# A nanobody against the crAss001_48 related protein from Megasphaera

A helical surface that mixes charge with exposed hydrocarbon poses an awkward chemical problem. Burying its nonpolar patches releases water favorably, but burying its charges costs energy unless they find partners. Our target, the crAss001_48 related protein from Megasphaera (possibly a single domain of it), presents such a surface to a 125-residue nanobody.

Target sequence: MKDYIYRMMDERKDLATKAYALANFLSNTPIVLNDTEKYLMHEQLEIMNRYIDILDARIDNALLKEQKEDEK

Starting nanobody: QVQLQESGGGTVQPGGSLKLSCSAAPEDIYLIYTMGWFRQAPGQEREFVAGIRVRGGRTYYADSVKGRFTISRDNAMNAVYLQMNSVKAEDTAVYYCAALNGVRGLDRAEDVDYWGQGTQVTVSS

Nothing here has been made or assayed; all structures and effects on binding are computed. Residues are numbered sequentially along each chain, not by an antibody scheme.

At the start, the binder's CDR1 loop lies against target A19, Y20 and A23. In CDR2, binder R53 and R55 pair with target D60 and D53, respectively, while V103 in CDR3 meets target M9 and I59. Each round makes one mutation in the parent, the leading design at that point.

## Round 1: T34→V

T34→V, in CDR1, comes out ahead in the prediction. Neither side chain makes a lasting contact with the target, so the interface offers no direct explanation. Exchanging a hydroxyl for a methyl may improve the nanobody's internal packing. V34 is carried forward.

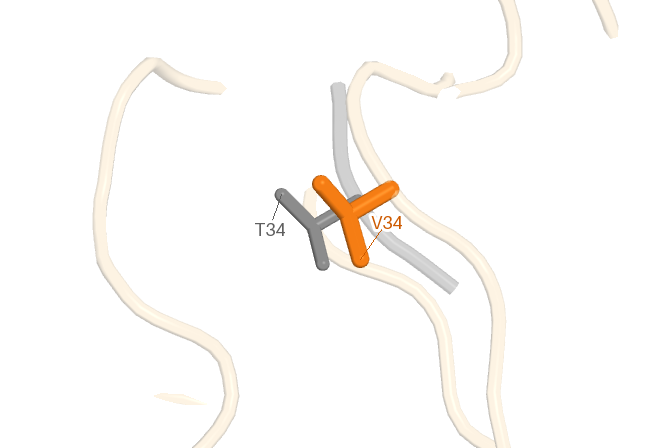
T34→V, with the old side chain in gray and the new in orange; target residues, blue in these close-ups, are too distant to appear here. Here and below, any dashes link polar atoms that lie close in one sampled model; the text goes by what most predictions agree on, which may be fewer bonds.

## Round 2: G56→V

With G56→V in CDR2, the binder is predicted to bind more tightly. Glycine makes no consistent contact, whereas valine rests against target D56, A57 and D60. Neighboring binder R55 gains a salt bridge to target D56, and the backbone of binder Y30 gains a hydrogen bond to target R12, although binder E27 leaves target N24. Valine plausibly fills a gap and steadies the loop. It joins the parent.

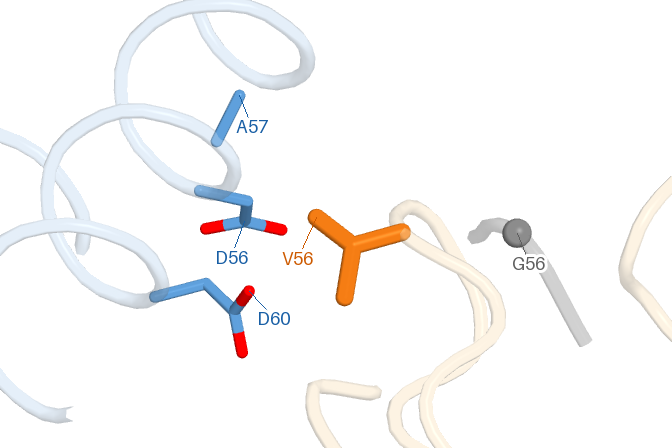
G56→V beside target D56, A57 and D60.

## Round 3: Y33→R

Y33→R, in CDR1, falls far behind in the prediction. The tyrosine lies against target R12 and D56, but the arginine variant cannot be placed reliably on the target. Repulsion from R12 may outweigh any attraction to the aspartate. The parent keeps Y33.

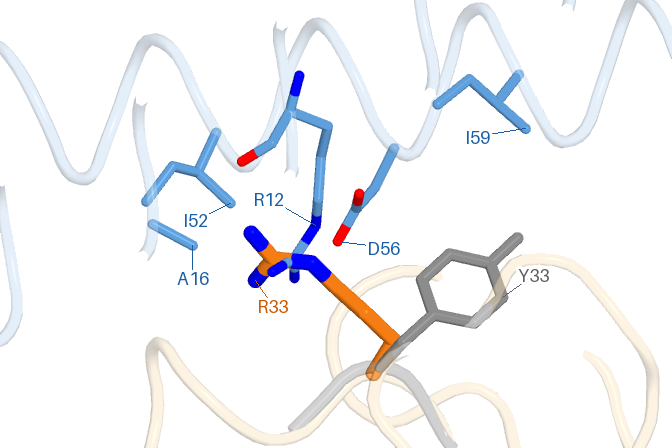
Y33→R, overlaid on the parent's pose, with target R12, A16, I52, D56 and I59.

## Round 4: V103→I

V103→I leaves predicted binding essentially unchanged. Both side chains reach from CDR3 to target M9 and I59. This nonpolar patch seems to accommodate the extra carbon without rewarding it, and valine stays.

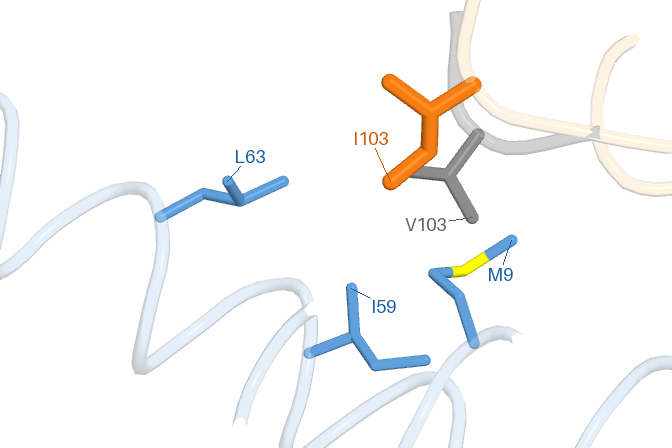
V103→I near target M9, I59 and L63.

## Round 5: R104→M

The CDR3 mutation R104→M finishes level with the parent in the prediction. Neither residue engages the target consistently, which suggests that this charge matters little. Binder V56 loses touch with target A57 at no evident cost. R104 is retained.

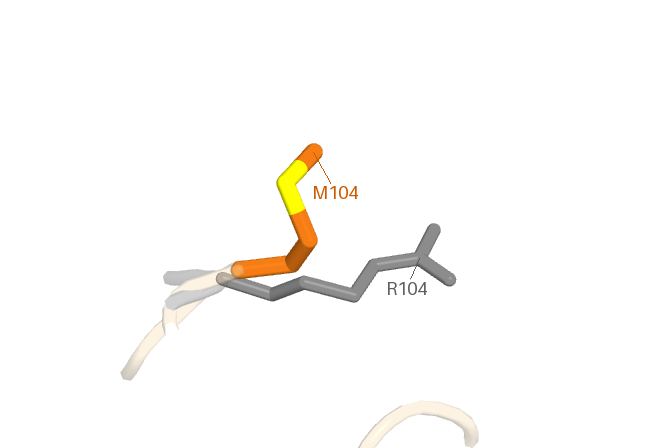
R104→M, with no target residue near enough to draw.

## Round 6: Y33→E

Y33→E makes no appreciable difference to predicted binding. Glutamate forms a salt bridge with target R12, but also brings its negative charge close to target D56, which tyrosine simply leans against. Attraction and repulsion may cancel. Together with round 3, this suggests that the position accepts a neutral ring or an acid more readily than a positive charge. Tyrosine remains.

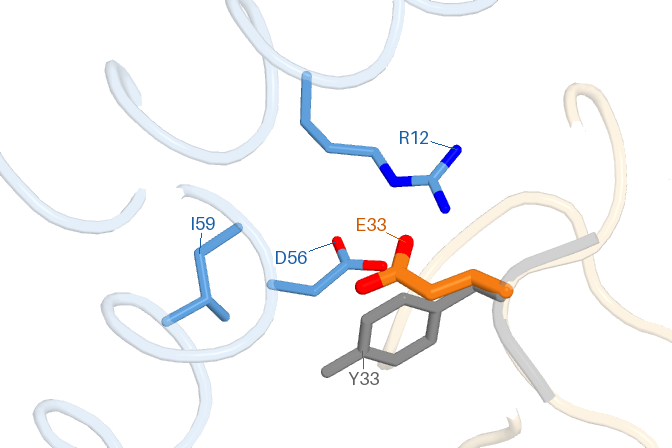
Y33→E with target R12, D56 and I59.

## Round 7: L31→W

For L31→W in CDR1, the prediction is roughly a tie. Leucine touches target Y20, while the larger indole also covers A16 and T17. Binder Y30 gains a hydrogen bond to target N49 but loses target L45, and binder Y33 and R55 give up their contact and salt bridge, respectively, with target D56. The added surface appears to be offset by these losses, and L31 stays.

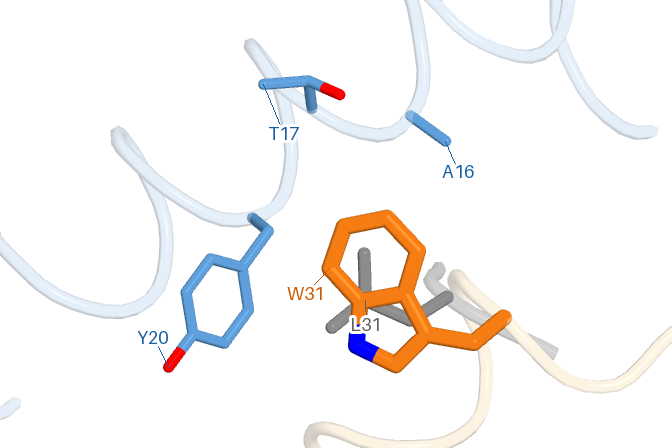
L31→W against target A16, T17 and Y20.

## Round 8: R55→K

R55→K, in CDR2, is predicted to destabilize the complex severely. Arginine, despite lying near target R12, hydrogen-bonds to both the side chain and backbone of target N49, rests on I52, and bridges D53 and D56. Lysine keeps the N49 side-chain bond, the I52 contact and the D53 bridge, but loses the backbone bond and the D56 bridge. Binder V103 also leaves target I59.

The charge is the same, so geometry is the likely difference: a flat guanidinium group can serve more widely spaced partners than an ammonium group. R55 is kept.

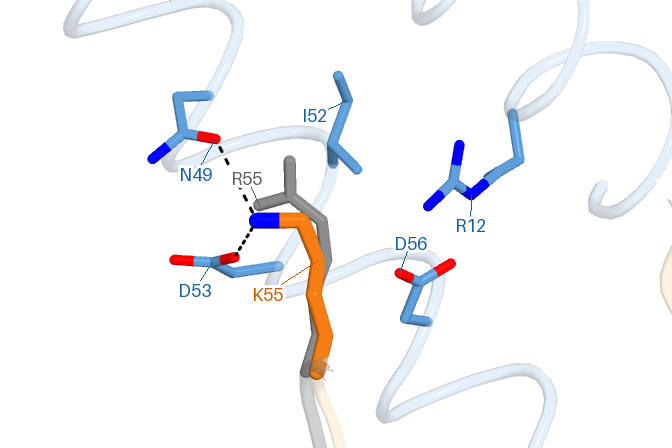
R55→K among target R12, N49, I52, D53 and D56.

## Round 9: R55→H

R55→H also comes out far behind in the prediction. No dependable binding arrangement emerges, so its contacts cannot be read. Histidine is shorter and mostly neutral, and presumably cannot reproduce arginine's network with target N49, D53 and D56. The parent is unchanged.

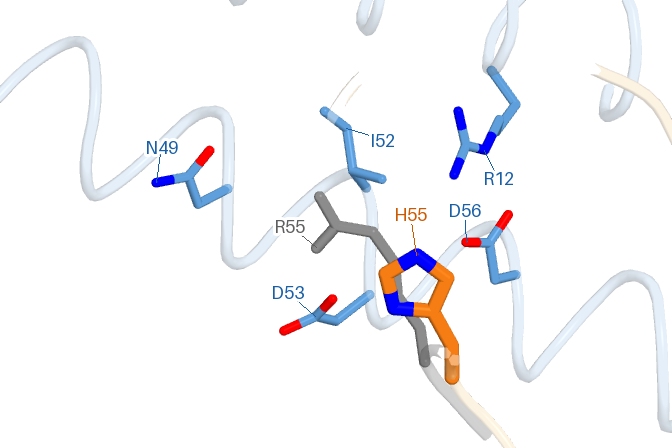
R55→H with target R12, N49, I52, D53 and D56.

## Round 10: D28→S

The CDR1 mutation D28→S is predicted to stabilize the complex. Both residues only graze target Y20, but their neighbors shift. Binder E27 settles against Y20, and a backbone hydrogen bond to target R12 passes from binder Y30 to L31. A small, uncharged residue may let the loop sit more comfortably. S28 is carried forward.

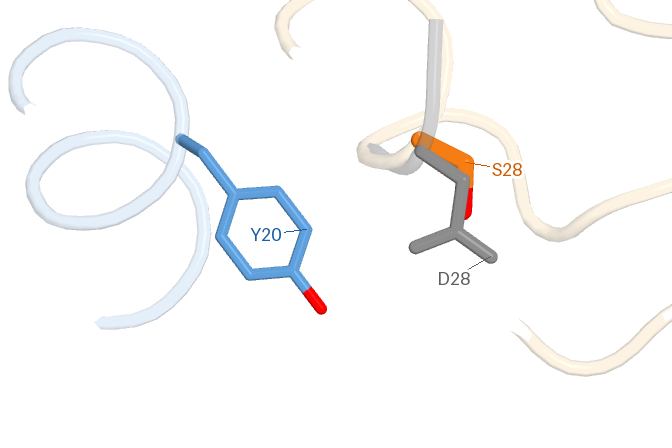
D28→S near target Y20.

## Round 11: Y30→K

With Y30→K in CDR1, the binder is predicted to bind much more weakly. Tyrosine nestles among target A19, Y20, A23, L45 and N49, whereas the lysine variant finds no trustworthy placement. This largely nonpolar surface probably suits a broad ring far better than a flexible chain with a charged tip. Y30 stays.

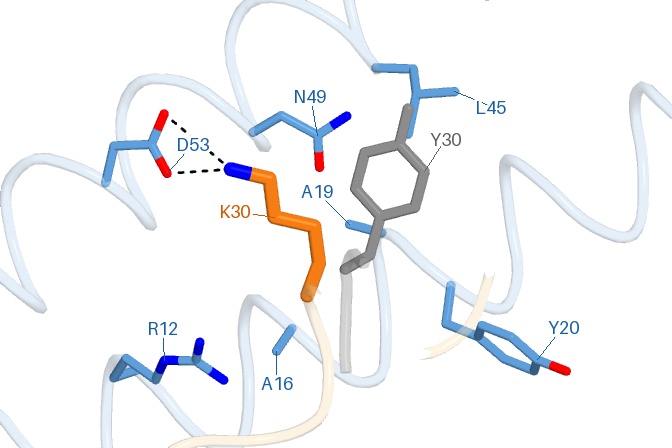
Y30→K with target R12, A16, A19, Y20, L45, N49 and D53.

## Round 12: V56→T

V56→T comes out behind in the prediction. Threonine keeps valine's contacts with target D56 and D60 and adds a hydrogen bond to D60, but loses A57. Meanwhile binder R58 loses its salt bridge to target D60. The hydroxyl may compete for that carboxylate, so a new hydrogen bond need not be a net gain. Valine is retained.

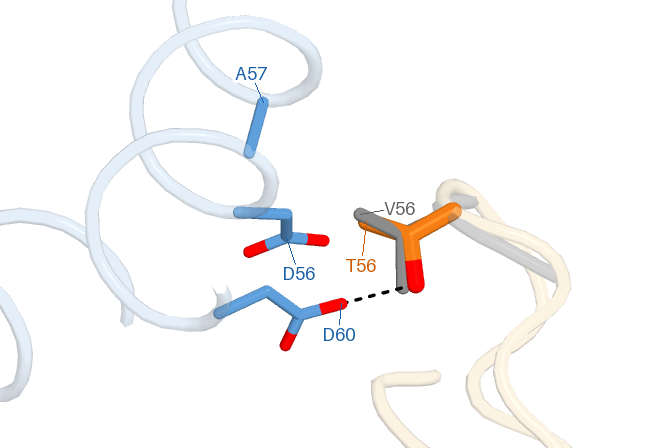
V56→T beside target D56, A57 and D60.

## Round 13: R53→Y

Predicted binding holds about steady with R53→Y in CDR2. Arginine forms a salt bridge with target D60, which tyrosine merely brushes. The bridge seems dispensable, perhaps because binder R58 still pairs with that aspartate, though it sits less snugly against it. The parent keeps R53.

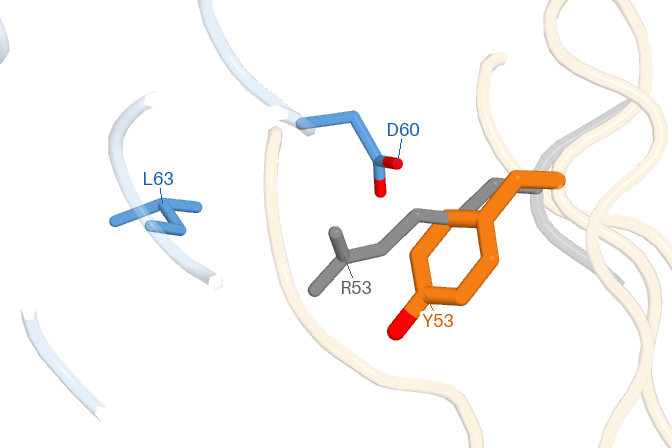
R53→Y near target D60 and L63.

## Round 14: L100→G

L100→G, in CDR3, is predicted to tighten binding. Neither residue has a persistent target contact. Elsewhere, binder Y30 regains its backbone hydrogen bond to target R12 and reaches target I52, and binder L31 meets target A16, while binder V103 leaves target I59. Removing bulk may let CDR1 seat more closely. G100 enters the parent.

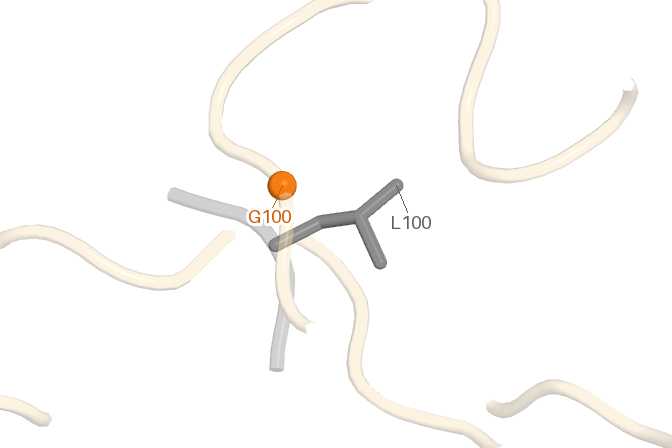
L100→G, with no target residue within drawing range.

## Round 15: G102→W

G102→W, also in CDR3, is predicted to weaken binding. Glycine skims target M9, and tryptophan, for all its size, only skims M9 and K13. Binder V103 recovers target I59 but loses M1 and Y6, and binder Y33 loses target M9. The ring seems to displace its neighbors without finding a place of its own. G102 stays.

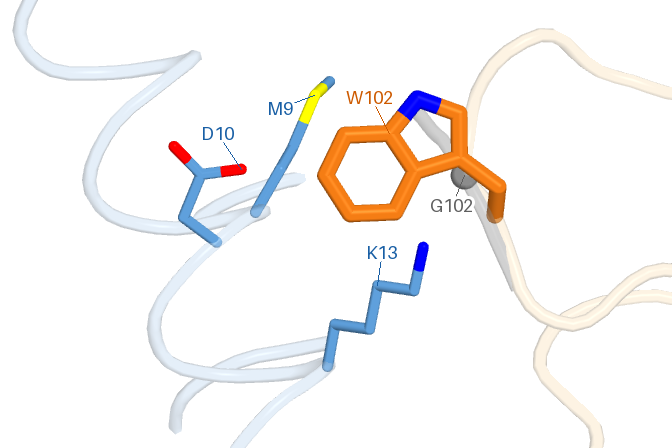
G102→W near target M9, D10 and K13.

## Round 16: L31→F

The prediction puts L31→F behind the parent. Leucine now touches target A16 and Y20 and hydrogen-bonds through its backbone to R12; phenylalanine keeps only Y20. Binder I32 also loses its backbone bond to target R12, and binder Y30 leaves target L45, though it gains a hydrogen bond to target N49.

Size alone is an unlikely explanation, since tryptophan is tolerated in the earlier parent of round 7. This ring may instead disturb the loop's fit around target R12. Leucine remains.

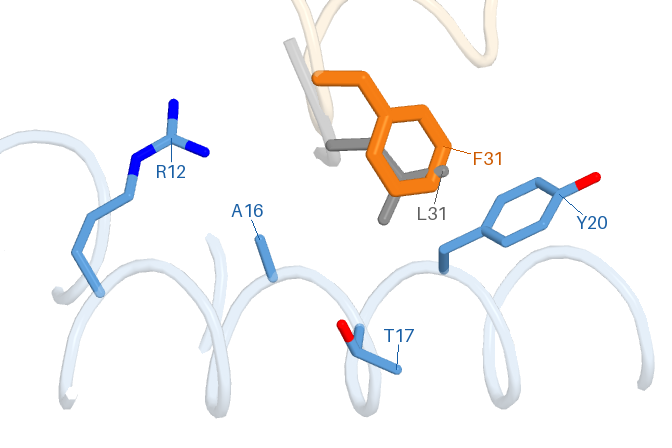
L31→F with target R12, A16, T17 and Y20.

## Round 17: R58→A

R58→A, in CDR2, is predicted to destabilize the complex. Arginine lies along target D60 and L64 and forms a salt bridge with D60, while alanine hardly reaches the aspartate. Both the charge and the long side chain are removed, so either could account for the loss. R58 is kept.

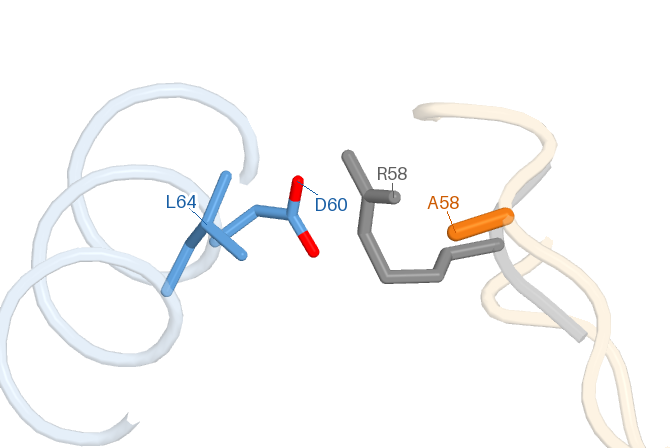
R58→A beside target D60 and L64.

## Round 18: N101→E

N101→E, in CDR3, neither gains nor loses appreciably in the prediction. Asparagine makes glancing contact with target M9 and K13, and glutamate with K13 alone; binder V103 also leaves target Y6. No salt bridge forms with the lysine, so the nearby opposite charge appears to offer little. N101 stays.

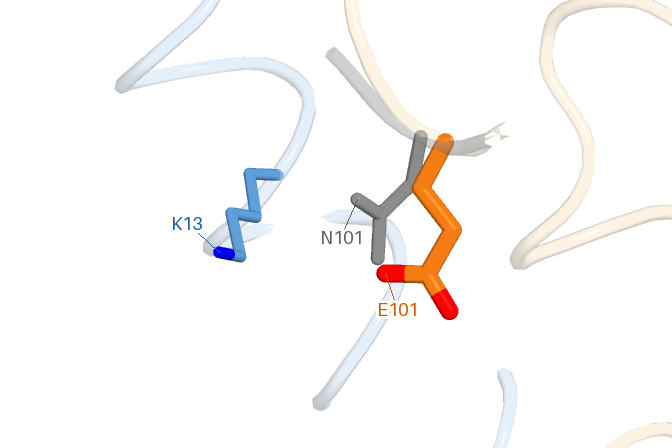
N101→E near target K13.

## Round 19: I32→Y

I32→Y, in CDR1, is predicted to bind far more weakly. Isoleucine's backbone hydrogen-bonds to target R12, but tyrosine makes only marginal contact there. Binder Y30 loses target A19, Y20 and A23. Binder N101 gains a hydrogen bond to target R12 and a contact with K13, and binder V103 reaches target I5, evidently without compensating. The bulky ring probably distorts CDR1, and I32 is retained.

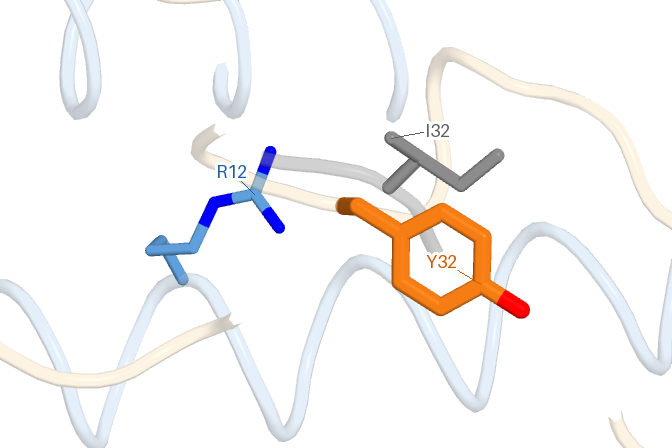
I32→Y near target R12.

## The resulting design

The best design is that of round 14, combining T34→V, G56→V, D28→S and L100→G. It comes out far ahead of the starting nanobody in the prediction, and its interface is modelled with confidence. Of the mutated residues, only V56 sits firmly against the target; the others presumably act through the shape of the loops.

Final sequence: QVQLQESGGGTVQPGGSLKLSCSAAPESIYLIYVMGWFRQAPGQEREFVAGIRVRVGRTYYADSVKGRFTISRDNAMNAVYLQMNSVKAEDTAVYYCAAGNGVRGLDRAEDVDYWGQGTQVTVSS

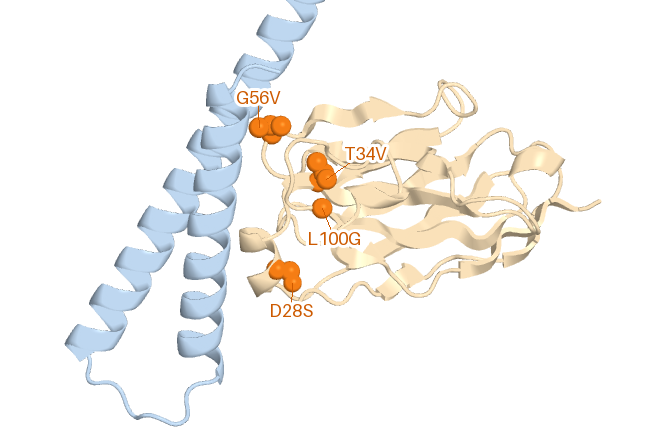
The final complex, with the target in pale blue, the binder in pale orange and the side chains that differ from the start as orange spheres.

## What this target wants

The predictions favor an interface anchored by binder Y30 and R55. Position 30 suits an aromatic ring, spanning target A19, Y20, A23, L45, N49 and I52. Position 55 calls for arginine, which links target N49, D53 and D56 as neither lysine nor histidine does.

Around these anchors, the predictions favor a small nonpolar side chain at binder position 56 and arginine at 58, both beside target D60. They also favor leucine at 31 and isoleucine at 32, where the CDR1 backbone bonds to target R12. Valine at binder position 34, serine at 28 and glycine at 100 appear to support the fit. Positions 53, 101, 103 and 104 tolerate the substitutions tried, with 103 remaining nonpolar against target M9.

The changes to avoid, as computed, are a positive charge at binder position 30 or 33, a hydroxyl at 56, truncation of R58, phenylalanine at 31, and a bulky ring at 32 or 102. On this surface, a new contact seems worthwhile only when the surrounding ones survive it.